A tyrosine on one of the target's helices sat among the nonpolar side chains of this site, offering a broad ring for a binder to lie against. The target was a nucleoside deaminase from Bacteroidota, and the binder was a 69-residue helical minibinder. All structures and binding effects described here were computed, not measured.

Target sequence: MNHEKFMRHCLILGKQAMENGESPVGAIVVKNGQIVSEATELAKTNADVTCHAEIEAIRLAVKGLKTSRLDQCHLYTTHEPCIMCSYVIRHHQIQSVIYGQQVPHIGGNSSDFNILGTTKIPHWHHPPEILSGICEEECLQLSQIYLALKSKQHD

Starting binder: DLEEQIRQFFYIVAKMPGGFDEKYEDKEVEKFYSQYADIDFSSLSSKEIEEILIDLIIYADKRFDEYNN

Computed backbone of the complex, before any changes:
Amino acid sequence: MNHEKFMRHCLILGKQAMENGESPVGAIVVKNGQIVSEATELAKTNADVTCHAEIEAIRLAVKGLKTSRLDQCHLYTTHEPCIMCSYVIRHHQIQSVIYGQQVPHIGGNSSDFNILGTTKIPHWHHPPEILSGICEEECLQLSQIYLALKSKQHD
Amino acid sequence: DLEEQIRQFFYIVAKMPGGFDEKYEDKEVEKFYSQYADIDFSSLSSKEIEEILIDLIIYADKRFDEYNN
């Protein structure tokens, strides 16, 4: 798989989210080398805390593939999924998760709350394969632009 | 912030038995969620928080089976 190509697609989505006043997060679902869904962060736009880019991309993939089982699908996202998104990822049995930037205080892989990798839940499918750091510098730069924009708004 | 992220987690776990159905309303889900409404997560260790998250997931899996059977 060409991870950098798919992550750069997520970066375009993250820039669009930021231009719309959202956190700069973009996500896609890939099956058989094809993008089956894509989404931006929409939590503010929809007034719905569950409308993270990852969850929206998963919702669209479930609809488009007409199945809740996404065990042949790969999730790409600019930011490490938080614990909420990690639960949804595990619920839908996603095969792999590829992300750029870590979120070490609440991320589902790198924080103390390893929902993405846990084997402690009875009857859960095996954890996704995880690849971090893809286009990391570009993802970090996008986050820094976003934080700078927020800082100016509070001055 | 950690508290807000945990409350978002509770919210999604409570809604998943309805399969993202916007009209899913289940008083047992609301009751389950409310038992954590007054927890001061800043007073808990990361291990204690993880145990709560795992317990919630186990409950949600049971609710999912009950709702979708």
């Amino acid at each position: 798989m060409n991870h950098e190509k798919f992550m750069r697609h997520c970066l375009i989505l993250g820039k669009q989210a930021m231009e719309n006043g959202e956190s700069p997060v973009g996500a896609i679902v890939v099956k058989n080398g094809q993008i089956v869904s894509e989404a931006t962060e929409l939590a503010k736009t929809n007034a719905d805390v569950t409308c993270h880019a990852e969850i929206e991309a998963i919702r669209l993939a479930v609809k488009g593939l007409k199945t809740s089982r996404l065990d042949q699908c790969h999730l790409y996202t600019t930011h490490e999924p938080c614990i909420m998104c990690s639960y949804v990822i595990r619920h839908h049995q996603i095969q792999s998760v590829i992300y750029g930037q870590q979120v070490p205080h609440i991320g589902g892989n790198s924080s103390d709350f390893n929902i993405l990798g846990t084997t402690k839940i009875p009857h859960w499918h095996h954890p996704p394969e995880i690849l971090s750091g893809i286009c990391e510098e570009e993802c970090l730069q996008l986050s820094q632009i976003y934080l700078a924009l927020k800082s100016k708004q509070h001055d | 912030d950690l508290e807000e992220q945990i409350r978002q987690f509770f919210y999604i776990v409570a809604k998943m038995p309805g399969g993202f159905d916007e009209k899913y309303e289940d008083k047992e889900v609301e009751k389950f969620y409310s038992q954590y409404a007054d927890i001061d997560f800043s007073s808990l260790s990361s291990k204690e928080i993880e145990e709560i998250l795992i317990d919630l997931i186990i409950y949600a899996d049971k609710r999912f089976d009950e709702y979708n059977n």

That tyrosine was Y87. The binder's first helix laid F9, I12, V13 and M16 across the target patch formed by Y87, I83, M84, V88 and H91, and the following loop brought binder F20 against target I55 and R59. The binder's third helix ran along the target stretch from D112 to W124. Each candidate was made by mutating the best binder so far, called the baseline.

Carrying F64Y, the binder was predicted to bind the target about as readily as before. This third-helix ring rested on target H91 with or without the added hydroxyl, which found no hydrogen-bond partner on the target. The starting design remained the baseline.

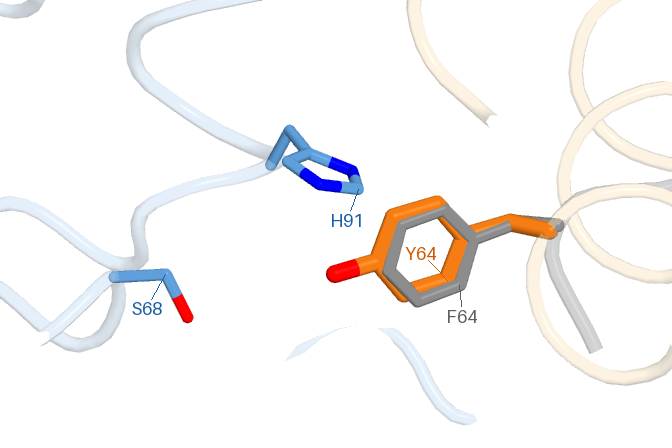
F64Y beside target S68 and H91, with the old side chain in gray, the new one in orange and target residues in blue. Each close-up shows one of several predicted models, with close polar atoms joined by dashes; the text counts only contacts that most of the models share.

Within the binder, Q5H+F20W increased the predicted affinity. H5 kept the glutamine's contact with target I106. In the loop, W20 retained target I55, R59, V88 and H92, reached V62 and formed a hydrogen bond to H92. Tryptophan has a larger ring system than phenylalanine and an NH that can donate a hydrogen bond, a plausible advantage, although neither mutation was tested alone. Both entered the baseline.

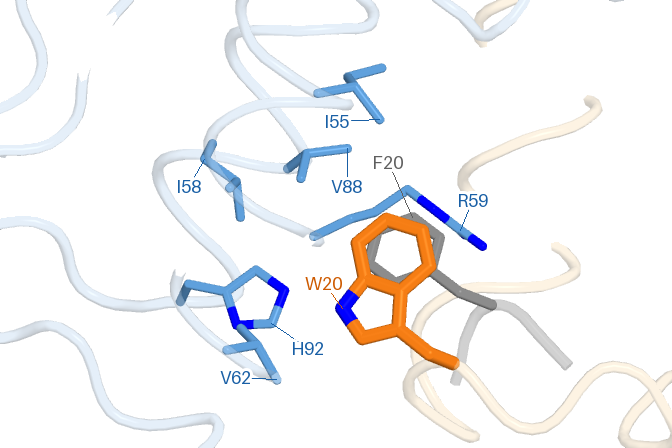
F20W among target I55, I58, R59, V62, V88 and H92.

Y67I came out a winner for modelled binding. Neither side chain, near the end of the third helix, held a steady contact with the target. Elsewhere, binder I57 picked up target I115 and binder F64 regained target H91, while F9 and M16 on the first helix lost some packing. These shifts did not clearly explain the gain. Y67I was carried forward.

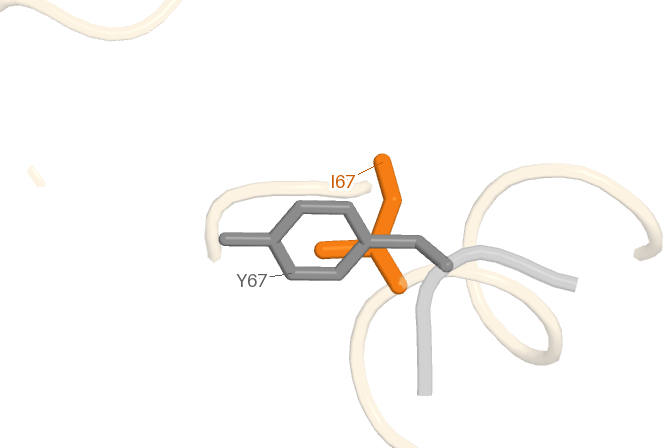
Y67I, with the old binder laid onto the new pose and no target residue near enough to draw.

Following I6V+E66L, the target was expected to be bound less well than by the baseline. Binder position 6 only grazed target I83 before and after, and position 66 stayed off the interface, so the contacts offered no explanation. The cost may have arisen within the binder's own fold. Neither mutation was kept.

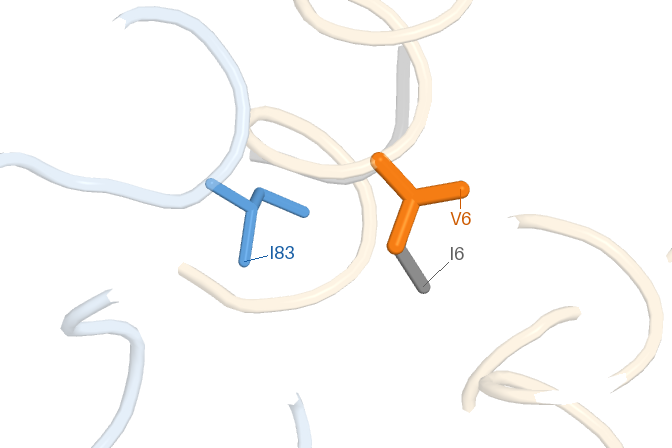
I6V beside target I83.

Q8W+I58A was tried, and binding dropped, per the model. On the first helix, W8 kept target V49 and added H52 and M84. On the third, binder I58 had leaned on target I121 and P122, whereas alanine scarcely reached I121. The lost packing may have outweighed the new contacts, or the tryptophan may itself have fitted poorly. The baseline stood.

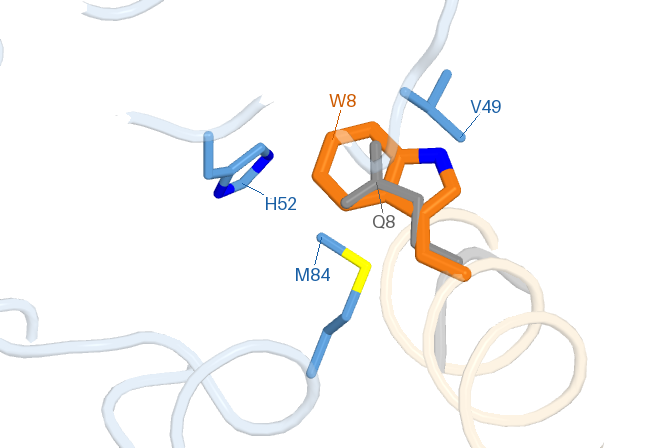
Q8W with target V49, H52 and M84.

With I49F+E50M, the binder was predicted to bind less readily. Both sites lay on the third helix. F49 kept target F113 and reached I83, while M50 traded the glutamate's salt bridge with target K120 for packing against F113 and I115. The extra nonpolar contact perhaps failed to repay the lost charge pair or the added bulk, and the candidate was dropped.

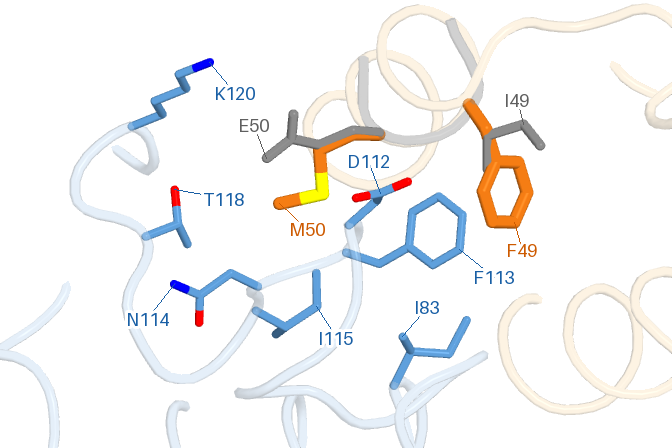
I49F+E50M near target I83, F113, I115 and K120.

The I54L+I57L change increased the binder's computed affinity. Binder I54 had rested on target I121, whereas L54 only brushed T118, K120 and I121. Binder L57 kept target Y87, I121 and W124 but released I115. Elsewhere, binder F9, I12 and D61 gained target I115, Y87 and I121, respectively, while binder E50 lost its salt bridge. Leucine suits a helix better than isoleucine, which branches next to the backbone, so the third helix may have settled more comfortably. Both mutations joined the baseline.

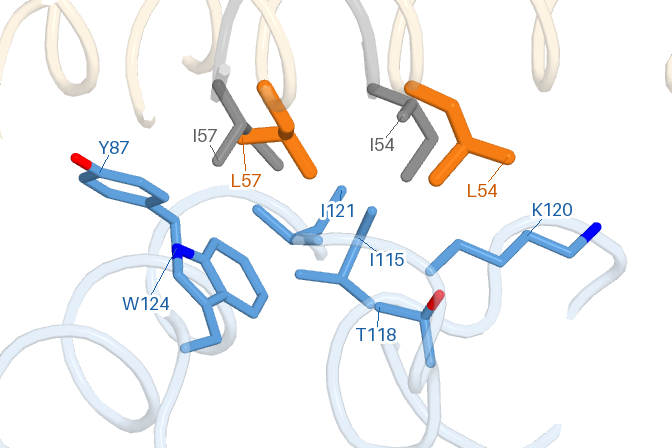
I54L+I57L with target Y87, I115, T118, K120, I121 and W124.

I12Y+E50R was a loser for predicted binding, by a wide margin. Binder I12 had nestled against target M84, Y87 and V88, and tyrosine extended to T50 and I55 as well. Position 50 only skimmed target D112 and F113 with either charge, but binder S46 lost its hydrogen bond to D112. An oversized ring at position 12 may have shifted the binder, though the charge reversal could also have contributed. The pair was discarded.

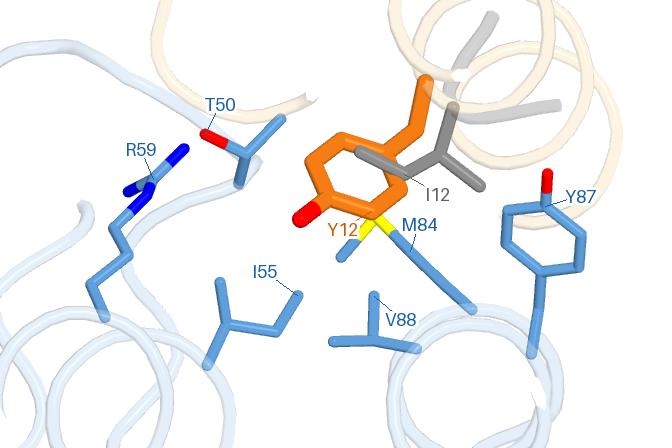
I12Y among target T50, I55, R59, M84, Y87 and V88.

After E50F+D61G, the modelled binding was weaker than the baseline's. F50 settled against target F113, N114 and I115. Binder D61, however, had touched target I121 and hydrogen-bonded to both the backbone and side chain of H123, and glycine kept none of this. Those lost bonds, together with glycine's tendency to loosen helices, were a likely cost. Neither mutation was retained.

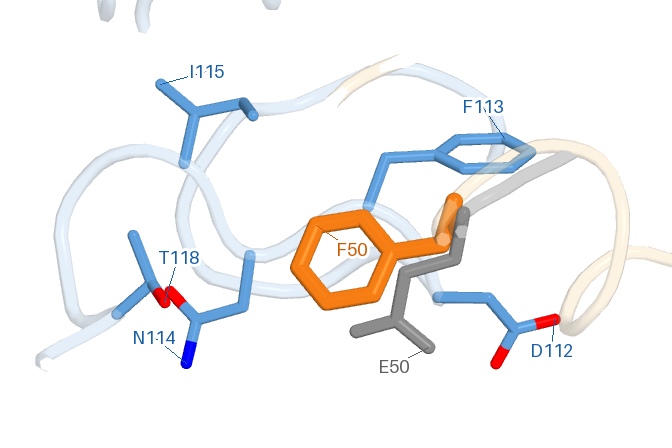
E50F with target D112, F113, N114, I115 and T118.

D61P was tried alone, and binding fell steeply, per the model. Proline made only glancing contact with target H123 and could not replace the aspartate's hydrogen bonds. It also lacks the backbone NH that a helix needs, so the damage probably combined lost polar contacts with a distorted third helix. D61 stayed.

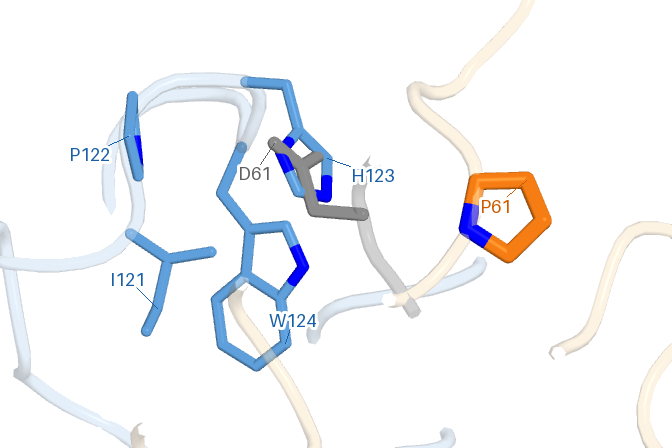
D61P beside target I121, P122, H123 and W124.

Bearing I12L+V13I, the binder was expected to bind far less readily. L12 kept target M84, Y87 and V88 and added T50, and I13 still met Y87, but binder F9 lost its hold on that tyrosine. Both mutations were chemically mild, which suggested that the surface around target Y87 was sensitive to exact shape as well as hydrophobicity. The baseline was unchanged.

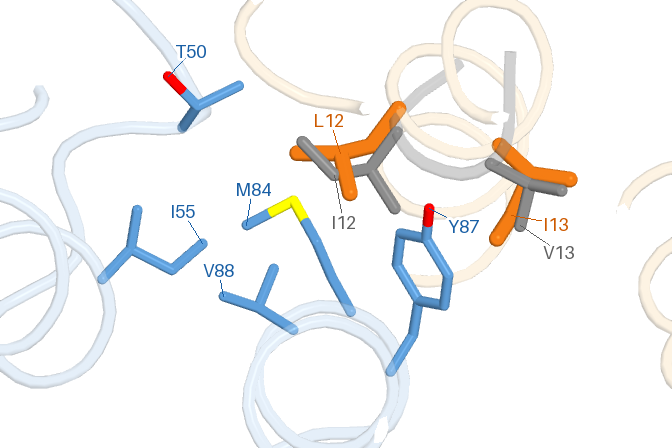
I12L+V13I with target T50, I55, M84, Y87 and V88.

Within the third helix, L53I+L54I left the predicted affinity about the same. I53 added target I115 to the existing contact with F113, and the restored I54 lay more closely against target K120 and I121. This stretch appeared to accept either isomer, hinting that L57 mattered more in the earlier gain, although L53I clouded the comparison. The baseline kept its leucines.

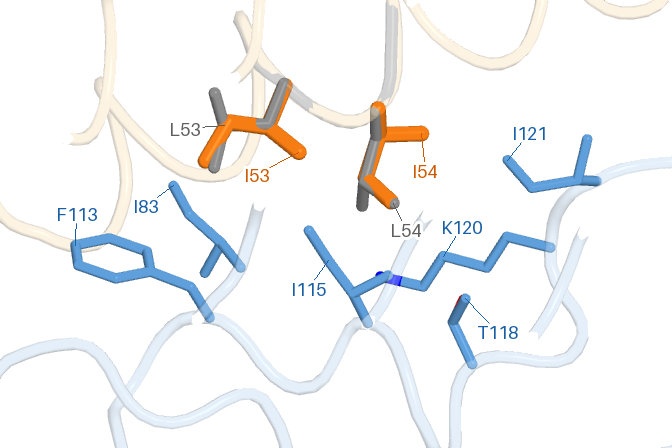
L53I+L54I near target F113, I115, K120 and I121.

L2M+F64Y counted as a loser for computed binding. M2, at the start of the first helix, met target F113 as leucine had, and Y64 remained on target H91. Binder D21 even gained a salt bridge with target R59, so the contacts did not account for the decline. F64Y had been neutral on an earlier baseline, which cast some suspicion on the more flexible methionine. Both were left behind.

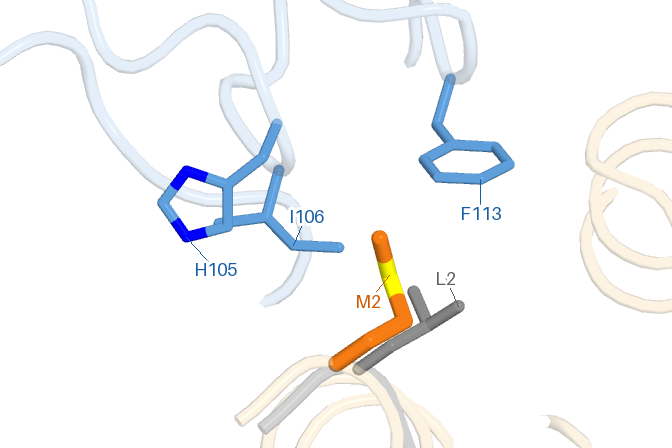
L2M with target H105, I106 and F113.

Following M16V, the target was predicted to be bound more weakly than by the baseline. The long methionine had stretched from the first helix to target Y87 and H91, whereas valine made no lasting contact. As this mutation came alone, insufficient reach was the simplest reading, and M16 was retained.

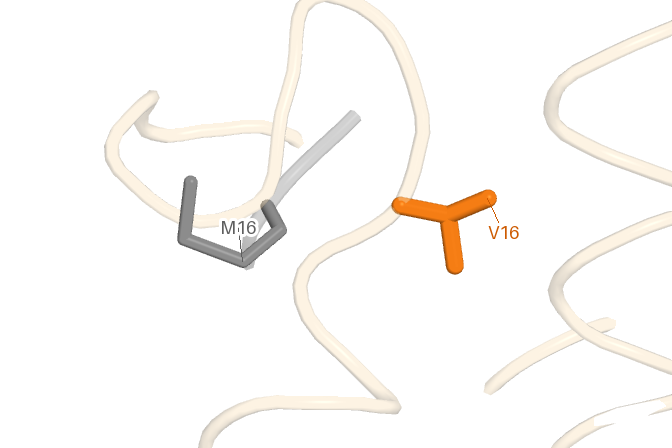
M16V, with the old binder laid onto the new pose and no target residue close enough to show.

F32Y was tried, and binding held steady, per the model. The position lay on the binder's second helix, where neither ring engaged the target, so the extra hydroxyl presumably had little to change. The mutation was not adopted.

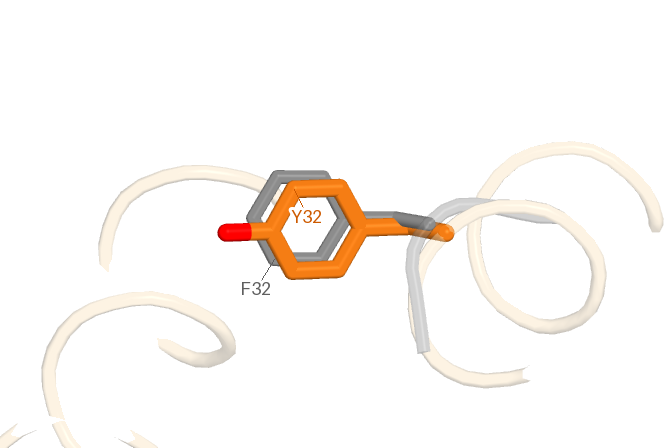
F32Y, with no target residue within drawing distance.

Given Q8Y+V13N, the binder was predicted to bind much less readily. Binder Q8 had touched target V49, and V13 had lain against target Y87, but this candidate could not be placed reliably, leaving its new contacts unknown. A polar amide facing the tyrosine ring, or extra bulk at position 8, could have unsettled the first helix. The candidate was set aside.

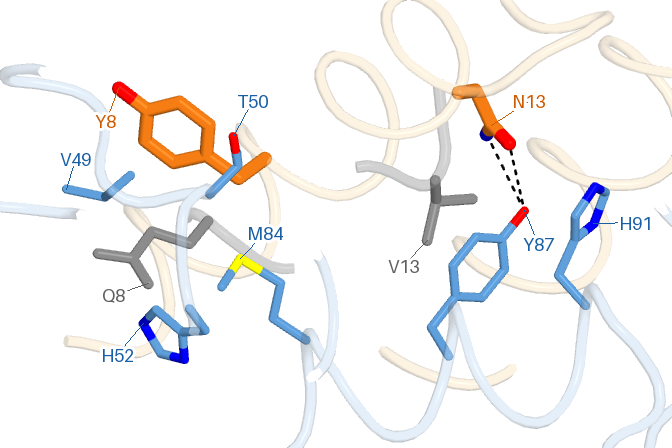
Q8Y+V13N with target V49, T50, H52, M84, Y87 and H91.

The I6F+S46D change greatly decreased the binder's modelled affinity. F6 reached target I83, I106 and F113, where isoleucine had only grazed I83, and binder L2 moved off F113. On the third helix, S46 had hydrogen-bonded to target D112, whereas aspartate put a negative charge beside that carboxylate. Repulsion was a plausible cause, as was crowding by the new ring. Neither mutation was kept.

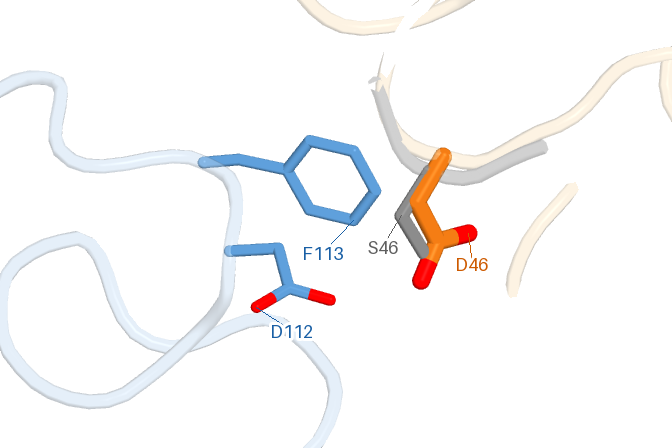
S46D beside target D112 and F113.

E4K+F9Q proved a heavy loser for predicted binding. Binder E4 had no stable target contact, but F9 had sat against target I83, Y87 and I115. No trustworthy arrangement of the new complex emerged. Replacing a ring in that nonpolar cluster with a polar amide seemed the likelier cause, though it was not isolated. The baseline stood.

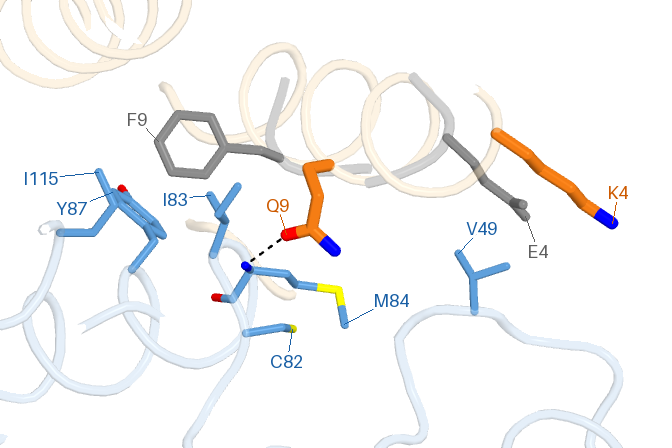
E4K+F9Q with target V49, C82, I83, M84, Y87 and I115.

After L2M+L54Q, the target was expected to be held less well than by the baseline. M2 kept target F113 and added I106, while Q54 lay against target K120 in place of leucine's light contacts. The contacts gave no clear reason for the decline. Both candidates containing L2M had now fared worse, but each carried another mutation. This pair was also dropped.

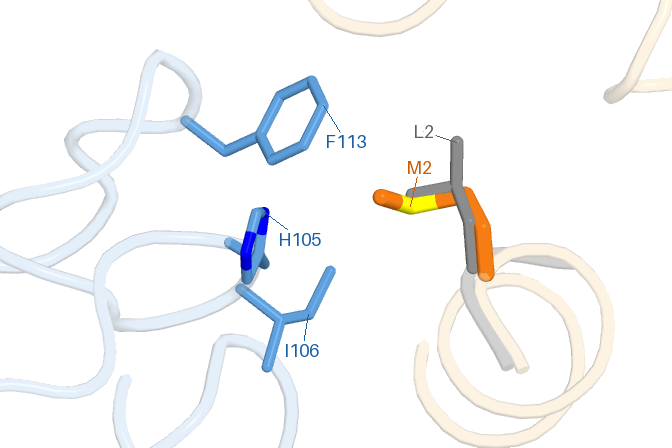
L2M near target H105, I106 and F113.

The best design overall therefore carried Q5H+F20W+I54L+I57L+Y67I. Its predicted binding was far better than that of the starting binder, and its interface was modelled with confidence.

Final binder: DLEEHIRQFFYIVAKMPGGWDEKYEDKEVEKFYSQYADIDFSSLSSKEIEEILLDLLIYADKRFDEINN

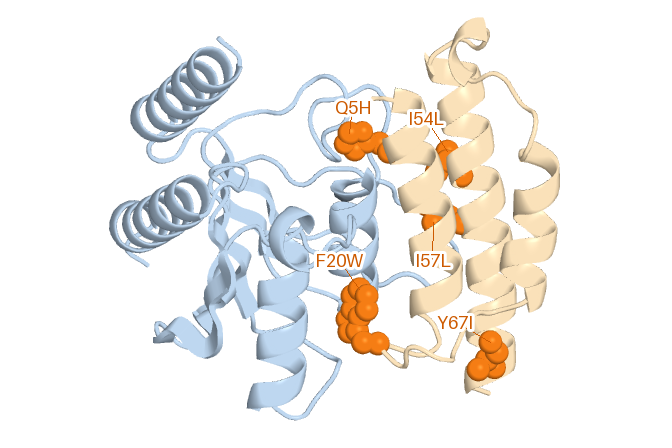
The whole final complex, with the target in pale blue, the binder in pale orange and the side chains that differ from the start as orange spheres.

Taken together, the predictions favored a closely fitted nonpolar face around target Y87. On the binder, that meant an aromatic F9, compact branched I12 and V13, a long M16 that also reached target H91, and L57 bridging to target I121 and W124. They favored a large loop aromatic, W20, against target I55 and R59, along with H5 on target I106, though these arrived together, as did L54 and L57. Binder I67 helped without any steady contact of its own.

Along the target's loops, the favored binder gathered aliphatic L2, I49 and L53 around target F113 and supplied polar partners at either end: a small, uncharged S46 for target D112 and a hydrogen-bonding D61 for target H123. Binder positions 32 and 64 accepted either phenylalanine or tyrosine, and 53 and 54 tolerated a joint switch to isoleucine.

The predictions argued most directly against shortening binder M16 or putting proline at 61. Paired mutations also cautioned against polar side chains at 9 or 13, reshaping 12 and 13, a negative charge at 46 and glycine at 61. Extra contact alone was a poor guide, since several candidates with larger side chains touched more of the target and were still predicted to bind it less well.